# Reshaping an antibody against a DUF1871 protein

The antibody in this study covered a patchwork of helices and loops on a DUF1871 domain-containing protein from Bacteroidota. Its heavy chain lay across a stretch of acidic side chains and leucines, while its light chain met a neighbouring helical face of polar and aromatic residues. All structures were computed, and every verdict here comes from a predicted interface score rather than a measured affinity.

Target sequence: MKNIIKGINQILAEWDPLDLGGDISSDEYQSYVPQIMKHIKNEKSLTYCLEQIFINNLETGYDRNNDEHKKKLAAVVEKIIKLQT

Starting antibody: VH: QVQLQQSGPGLVKPSQTLSLTCGISGDSVSSKLVIWNWLRQSPSRGLEWLGRTYYKGTWRNDYAVSMKSRITINPDTSRNQFSLQLNSVTPEDTAVYYCARKPRRIRPGIPAGFDVWGRGTLVTVSS VL: QSVLTQPPSASGTPGQRVTISCSGSSSFNEFLQVNWYQQVPGKPPKLLIYYDDERPSGVSDRFSGSKSGTSASLAISGLQSEDEADYYCEAYDASLGGRVFGGGTKLTVL

Numbering runs sequentially along each chain, not by an antibody scheme. Antibody residues are labelled heavy-chain or light-chain; all others belong to the target. Each round mutated the working design, the best so far, and was compared with it.

## Round 1: Heavy-chain Arg52 and Arg60

Heavy-chain arginine 52 was changed to tryptophan and arginine 60 to histidine. The first had formed a salt bridge with target Glu59, while the second only grazed Thr60.

The variant was predicted to bind worse. The tryptophan rested against Glu59, and the histidine found no stable partner. An aromatic ring cannot balance a carboxylate's charge, so the lost salt bridge was a plausible cause.

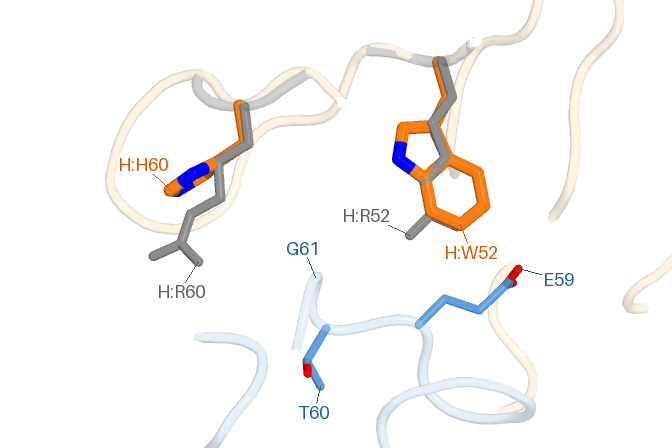
Heavy-chain arginine 52 to tryptophan and arginine 60 to histidine near Glu59, Thr60 and Gly61, with old side chains gray, new ones orange and target residues blue. Dashes in these pictures mark polar contacts in a single prediction; the text counts only contacts that most of the models share.

## Round 2: Heavy-chain Ile35 and Arg104

Heavy-chain isoleucine 35, which lay against target Glu59, became histidine, and arginine 104 became phenylalanine. The arginine had touched Leu18 and Leu58 and hydrogen-bonded to the backbone of Leu58 and Glu59.

This pair underperformed in silico. Phenylalanine kept the leucine contacts but could not donate those hydrogen bonds, which probably mattered. The histidine hardly reached Glu59, and heavy-chain Arg105 lost its hold on Asn57.

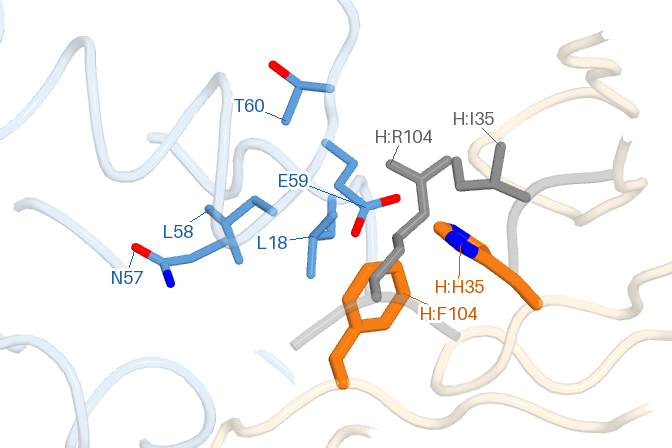
Heavy-chain arginine 104 to phenylalanine and isoleucine 35 to histidine near target Leu18, Leu58 and Glu59.

## Round 3: Heavy-chain Lys32 and Gly57, light-chain Tyr51

The mutations were heavy-chain lysine 32 to valine and glycine 57 to glutamate, plus light-chain tyrosine 51 to asparagine. The lysine had hydrogen-bonded to the target's Asp19 backbone, the glycine had no steady contact, and the tyrosine brushed Asn57.

The result was inferior by the score. Valine merely skimmed Leu18 and Leu20, and neither other newcomer engaged the target. Removing a positive charge and adding a negative one may have suited this acidic surface poorly.

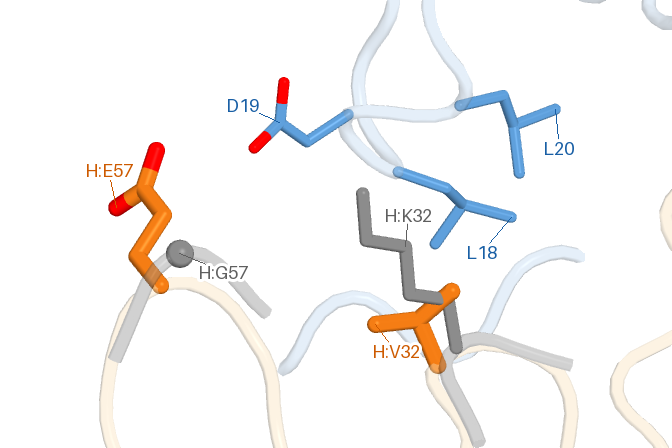
Heavy-chain lysine 32 to valine and glycine 57 to glutamate, with target Leu18, Asp19 and Leu20.

## Round 4: Light-chain Phe31 and Gln33

Light-chain phenylalanine 31 went to asparagine and glutamine 33 to serine. The ring had nestled among target Gln35, His39, Tyr48, Cys49 and Gln52, with its backbone bonded to Asn56. The glutamine had hydrogen-bonded to Asn57.

Predicted binding was far worse. The asparagine made only a backbone hydrogen bond to Gln52, and the serine leaned on Asn56. A small polar side chain probably could not fill the space the ring had occupied.

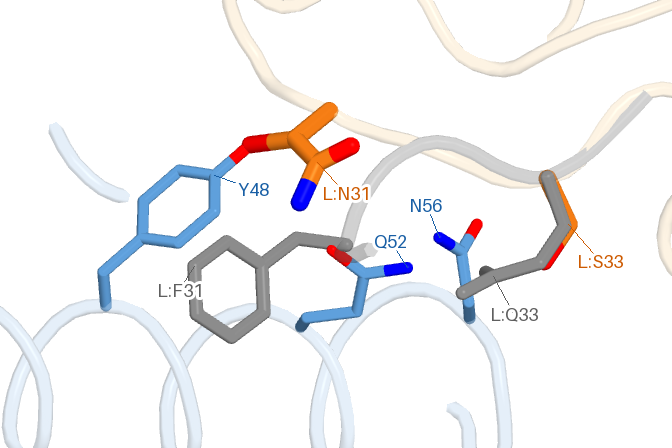
Light-chain phenylalanine 31 to asparagine and glutamine 33 to serine near target Tyr48, Gln52 and Asn56, with the old antibody overlaid on the new pose.

## Round 5: Heavy-chain Ile35, Gly57 and Pro103

Heavy-chain isoleucine 35 became leucine, glycine 57 became proline and proline 103 became leucine. The isoleucine had pressed on target Glu59, the proline had just reached it, and the glycine had no stable partner.

The score was about level, so the working design stayed. Both leucines reproduced the old contacts, and the new proline touched Asp19. Swapping one aliphatic side chain for another apparently preserved the fit.

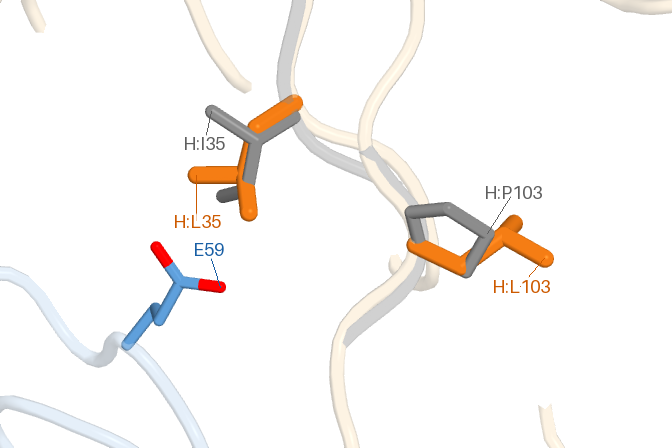
Heavy-chain isoleucine 35 to leucine and proline 103 to leucine beside target Glu59.

## Round 6: Heavy-chain Arg52, light-chain Leu32

Heavy-chain arginine 52, salt-bridged to target Glu59, was mutated to glutamine. So was light-chain leucine 32, which had grazed Asn56.

The variant was far inferior by the score. Its placement on the target was too uncertain to read contacts from. As in round 1, the missing positive charge beside Glu59 was a suspect, though the light-chain mutation could have contributed.

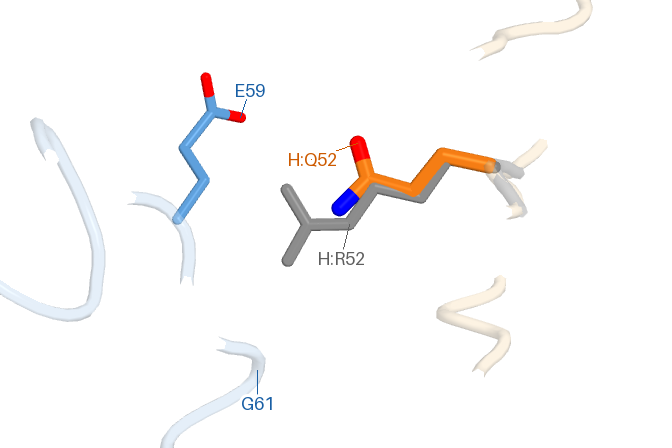
Heavy-chain arginine 52 to glutamine near target Glu59 and Gly61, with the variant overlaid on the earlier pose.

## Round 7: Heavy-chain Tyr54, light-chain Leu32

This round changed heavy-chain tyrosine 54 to lysine and light-chain leucine 32 to proline. The tyrosine had covered target Thr60 and Gly61, and the leucine had lightly touched Asn56.

The pair underperformed badly in silico. No reliable binding pose emerged, so contacts could not explain the drop. Proline restricts the backbone and might have distorted the loop carrying light-chain Phe31.

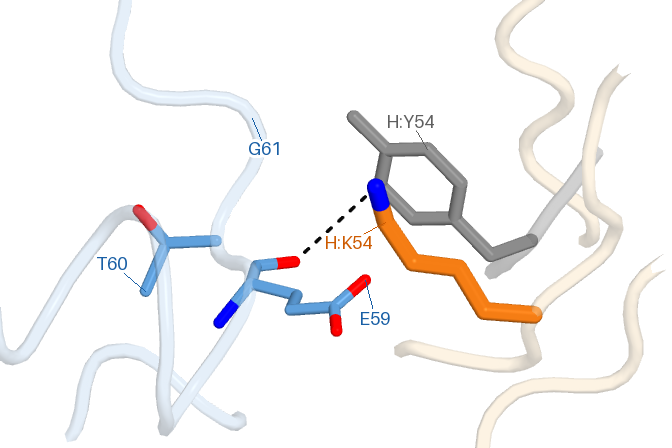
Heavy-chain tyrosine 54 to lysine near target Glu59, Thr60 and Gly61.

## Round 8: Heavy-chain Lys32 and Leu33, light-chain Glu30

Heavy-chain lysine 32 became glutamine, heavy-chain leucine 33 became arginine, and light-chain glutamate 30 became aspartate. The lysine had bonded to the target's Asp19 backbone, the leucine had skimmed Leu20, and the glutamate had hydrogen-bonded to Gln35 and His39.

The combination was predicted to bind worse. Yet glutamine kept the Asp19 bond, arginine touched Leu20 and paired with Glu28, and aspartate held Gln35 while pairing with Lys38. The new salt bridges may not have repaid the losses, which included the His39 bond.

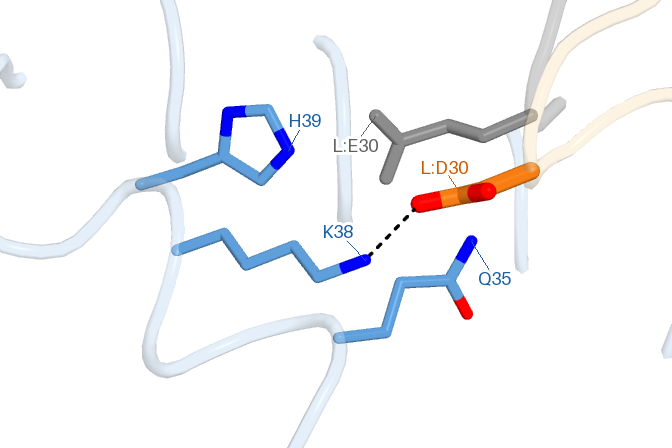
Light-chain glutamate 30 to aspartate beside target Gln35, Lys38 and His39.

## Round 9: Heavy-chain Lys102 and Arg107, light-chain Arg99

Heavy-chain lysine 102 went to histidine, heavy-chain arginine 107 to tyrosine, and light-chain arginine 99 to lysine. The first and last had formed salt bridges with target Glu59, and the middle one with Glu28. Light-chain Arg99 had also bonded to the Asn56 backbone.

By the score, this was far inferior. The antibody could not be placed with confidence. Histidine is mostly neutral and tyrosine uncharged, so weaker charge complementarity was a likely factor.

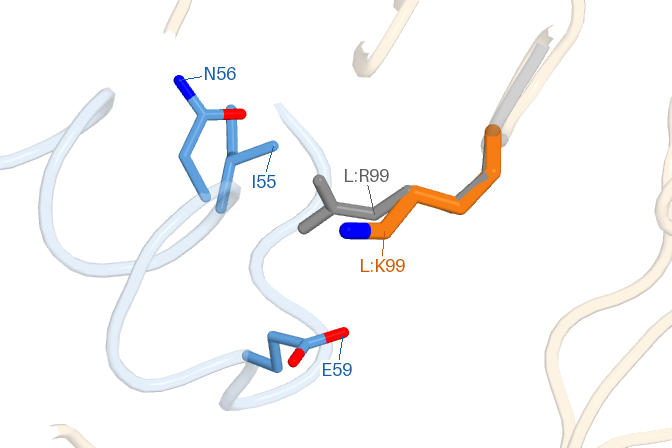
Light-chain arginine 99 to lysine near target Ile55, Asn56 and Glu59, with the variant overlaid on the earlier pose.

## Round 10: Heavy-chain Lys56 and Arg60

Heavy-chain lysine 56 was changed to leucine and arginine 60 to tyrosine. The lysine had hydrogen-bonded to the target's Pro17 backbone and rested on Thr60, which the arginine only brushed.

This variant outperformed the working design in silico and replaced it. Leucine sat against Leu18 and Thr60, while tyrosine made no steady contact. Neither old charge had been in a salt bridge with the target, and nonpolar packing may have served this spot better.

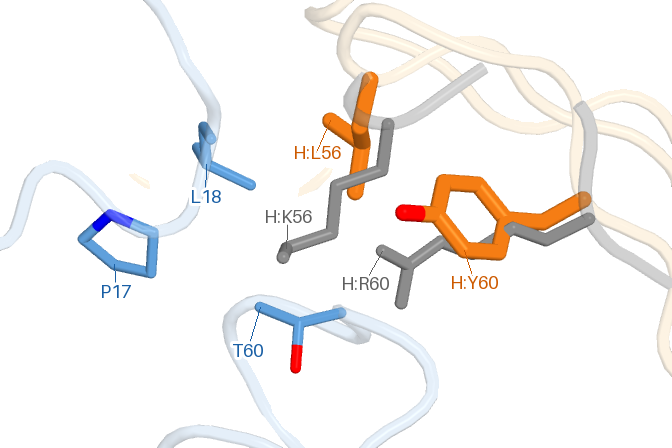
Heavy-chain lysine 56 to leucine and arginine 60 to tyrosine near target Pro17, Leu18 and Thr60.

## Round 11: Heavy-chain Arg105, light-chain Glu30

Heavy-chain arginine 105 became aspartate and light-chain glutamate 30 became isoleucine. The arginine had lain against target Asn57, its backbone bonded to that residue and Tyr32. The glutamate had bonded to Gln35 and His39.

Binding was predicted to be worse. Aspartate kept the old contacts and added side-chain hydrogen bonds to Tyr32 and Asn57, but isoleucine made no lasting contact. The lost light-chain bonds, or negative charge near an acidic surface, could have been responsible.

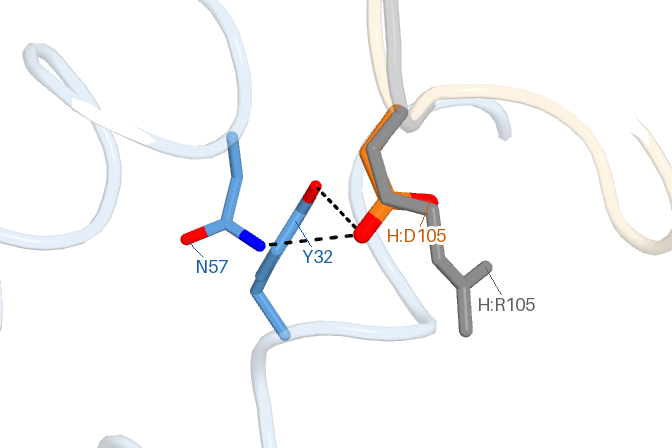
Heavy-chain arginine 105 to aspartate beside target Tyr32 and Asn57.

## Round 12: Heavy-chain Ile106, light-chain Gln33 and Gly97

Heavy-chain isoleucine 106 went to serine, light-chain glutamine 33 to histidine, and light-chain glycine 97 to aspartate. The isoleucine had touched target Leu18 and Glu28, with a backbone bond to Ser31. The glutamine had bonded to Asn57, and the glycine had no steady partner.

The trio was superior by the score and was carried forward. Serine hydrogen-bonded to Glu28, histidine kept the Asn57 bond, and aspartate stayed unengaged. Heavy-chain Arg107 gained a salt bridge to Asp27. A small hydroxyl group plausibly suited this acidic patch, although no mutation was tested alone.

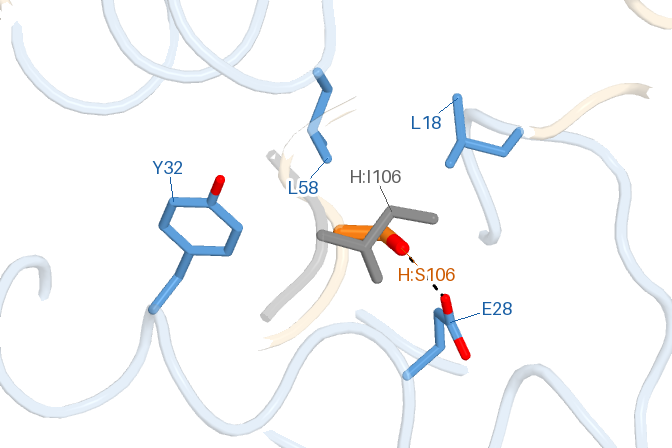
Heavy-chain isoleucine 106 to serine among target Leu18, Glu28, Tyr32 and Leu58.

## Round 13: Heavy-chain Leu56, Arg104 and Pro108, light-chain Tyr92

Heavy-chain leucine 56 became valine, arginine 104 became lysine and proline 108 became tyrosine, while light-chain tyrosine 92 became phenylalanine. In order, they had touched target Leu18 and Thr60; Leu18, Leu58 and Glu59; Ser31; and Ile55 and Asn56.

The variant was predicted to bind far worse. Valine kept its partners, but lysine retained only Leu18, tyrosine scarcely met Ser31, and phenylalanine lost Ile55. Heavy-chain Arg105 and Ser106 also shed hydrogen bonds, suggesting a disturbed loop. Positive charge alone did not reproduce the arginine's backbone bonds.

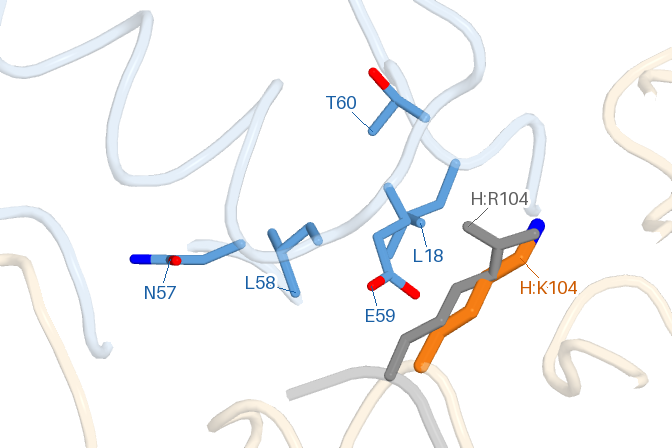
Heavy-chain arginine 104 to lysine near target Leu18, Leu58 and Glu59.

## Round 14: Heavy-chain Arg105, light-chain His33

Heavy-chain arginine 105 was mutated to threonine and light-chain histidine 33 to glycine. Both had hydrogen-bonded to target Asn57, the arginine through its backbone, which also bonded to Tyr32.

This design underperformed by a wide margin in silico. Threonine bonded to Glu28 instead, and glycine made no stable contact. Releasing Asn57 from both chains at once probably loosened the interface.

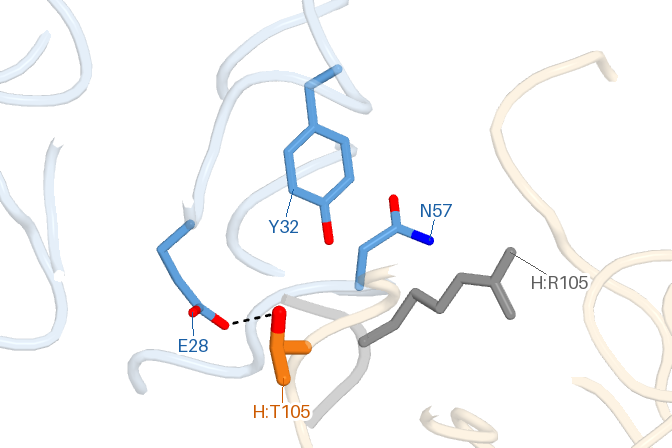
Heavy-chain arginine 105 to threonine near target Glu28, Tyr32 and Asn57.

## Round 15: Heavy-chain Ser31 and Tyr54, light-chain Leu32 and Ala94

Heavy-chain serine 31 went to asparagine and tyrosine 54 to glycine; light-chain leucine 32 went to isoleucine and alanine 94 to leucine. The tyrosine had rested on target Thr60 and the leucine had grazed Asn56. The others had no steady contacts.

The variant was predicted to bind better and became the working design. The new leucine's backbone bonded to Arg64, isoleucine skimmed Gln52 and Asn56, and asparagine and glycine stayed unengaged. Heavy-chain Tyr60 now covered Thr60 and Gly61 and bonded to the Glu59 backbone, perhaps using room left by the removed ring. Light-chain His33 let go of Asn57, but light-chain Tyr51 bonded to it.

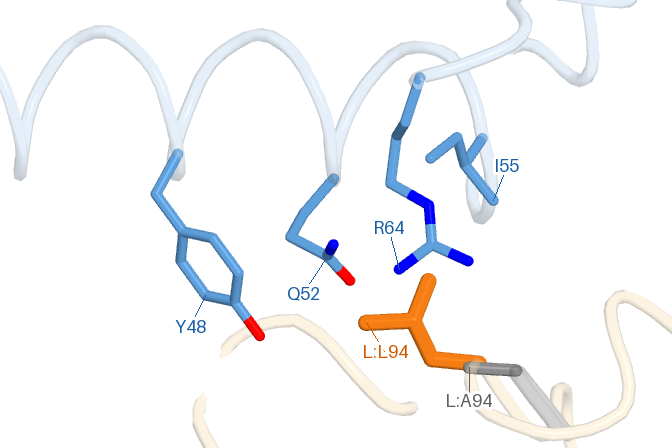
Light-chain alanine 94 to leucine near target Tyr48, Gln52, Ile55 and Arg64.

## Round 16: Heavy-chain Leu56 and Arg104

Heavy-chain leucine 56 and arginine 104 both became valine. The leucine had touched target Leu18 and Thr60, and the arginine had spanned Leu18 and Leu58 while bonding to the backbone of Leu58 and Glu59.

The pair proved inferior by the score. Heavy-chain Val56 reached only Leu18, and heavy-chain Val104 touched Leu58 and Glu59 without hydrogen bonds. As in rounds 2 and 13, losing the arginine's backbone bonds was a likely cost.

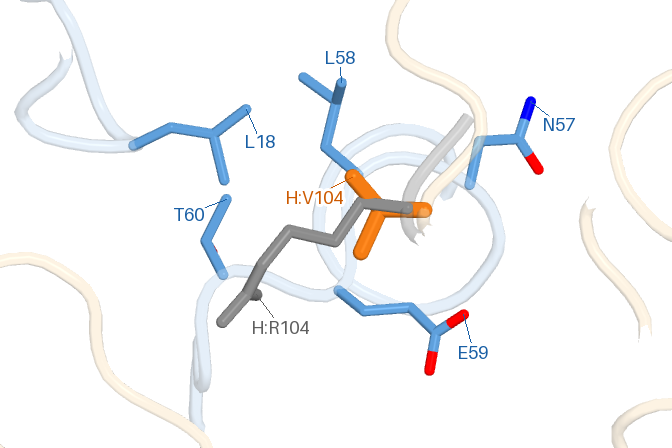
Heavy-chain arginine 104 to valine near target Leu18, Leu58 and Glu59.

## Round 17: Heavy-chain Leu56, light-chain Phe31 and Tyr51

Heavy-chain leucine 56 became tyrosine, light-chain phenylalanine 31 became glutamate, and light-chain tyrosine 51 became tryptophan. The leucine had touched target Leu18 and Thr60, the phenylalanine had sat among Gln35, Tyr48, Cys49 and Gln52, and the tyrosine had bonded to Asn57.

Predicted binding was much worse. The new tyrosine kept its partners and bonded to the Thr60 backbone, but tryptophan only leaned on Asn57. Glutamate bonded to Gln35 yet left Tyr48 and Cys49 uncovered, and light-chain Glu30 lost its hydrogen bonds. Echoing round 4, this site seemed to need a nonpolar ring.

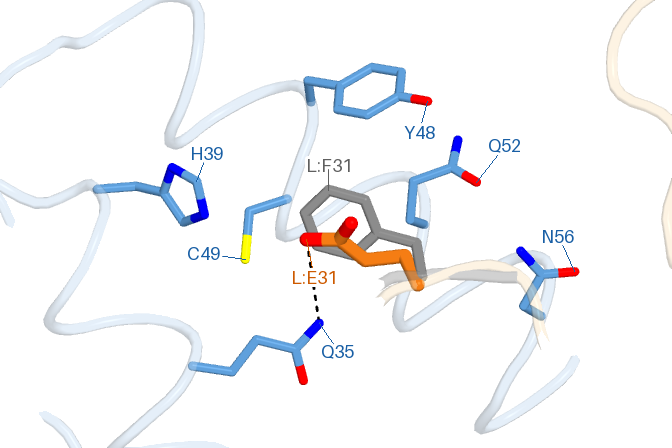
Light-chain phenylalanine 31 to glutamate among target Gln35, His39, Tyr48, Cys49, Gln52 and Asn56.

## What the target wants

The best design came from round 15 and carried the mutations of rounds 10, 12 and 15. It was predicted to bind far better than the starting antibody, with a confidently modelled interface.

Final antibody: VH: QVQLQQSGPGLVKPSQTLSLTCGISGDSVSNKLVIWNWLRQSPSRGLEWLGRTGYLGTWYNDYAVSMKSRITINPDTSRNQFSLQLNSVTPEDTAVYYCARKPRRSRPGIPAGFDVWGRGTLVTVSS VL: QSVLTQPPSASGTPGQRVTISCSGSSSFNEFIHVNWYQQVPGKPPKLLIYYDDERPSGVSDRFSGSKSGTSASLAISGLQSEDEADYYCEAYDLSLDGRVFGGGTKLTVL

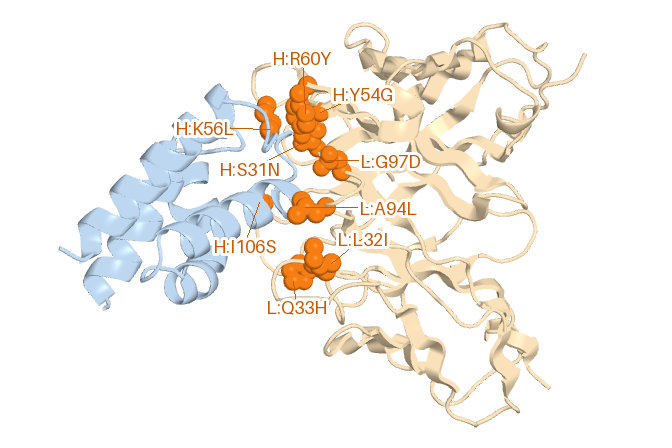
The final complex, with the target pale blue, the antibody pale orange and side chains that differ from the start as orange spheres.

Because mutations came in groups, individual preferences remain inferences. The predictions favored positive charge facing the target's acids: heavy-chain Arg52 and Lys102 and light-chain Arg99 around Glu59, heavy-chain Arg107 at Asp27 and Glu28, and heavy-chain Lys32 at Asp19. They also favored heavy-chain Arg104 for bonding to the target backbone, and heavy-chain Arg105 against Asn57.

On the light chain, the preferred features were the Phe31 ring against target Tyr48 and Cys49, Glu30 reaching Gln35 and His39, and a hydrogen-bonding partner for Asn57. The improved designs added a leucine at heavy-chain 56 against Leu18, a small hydroxyl at heavy-chain 106 beside Glu28, and heavy-chain Tyr60 over Thr60 and Gly61. In the final model, light-chain Asp97 also paired with target Arg64.

The predictions argued against stripping charge from around Glu59, replacing heavy-chain Arg104 even with lysine, putting a polar residue at light-chain 31, or counting on new salt bridges to pay for established contacts.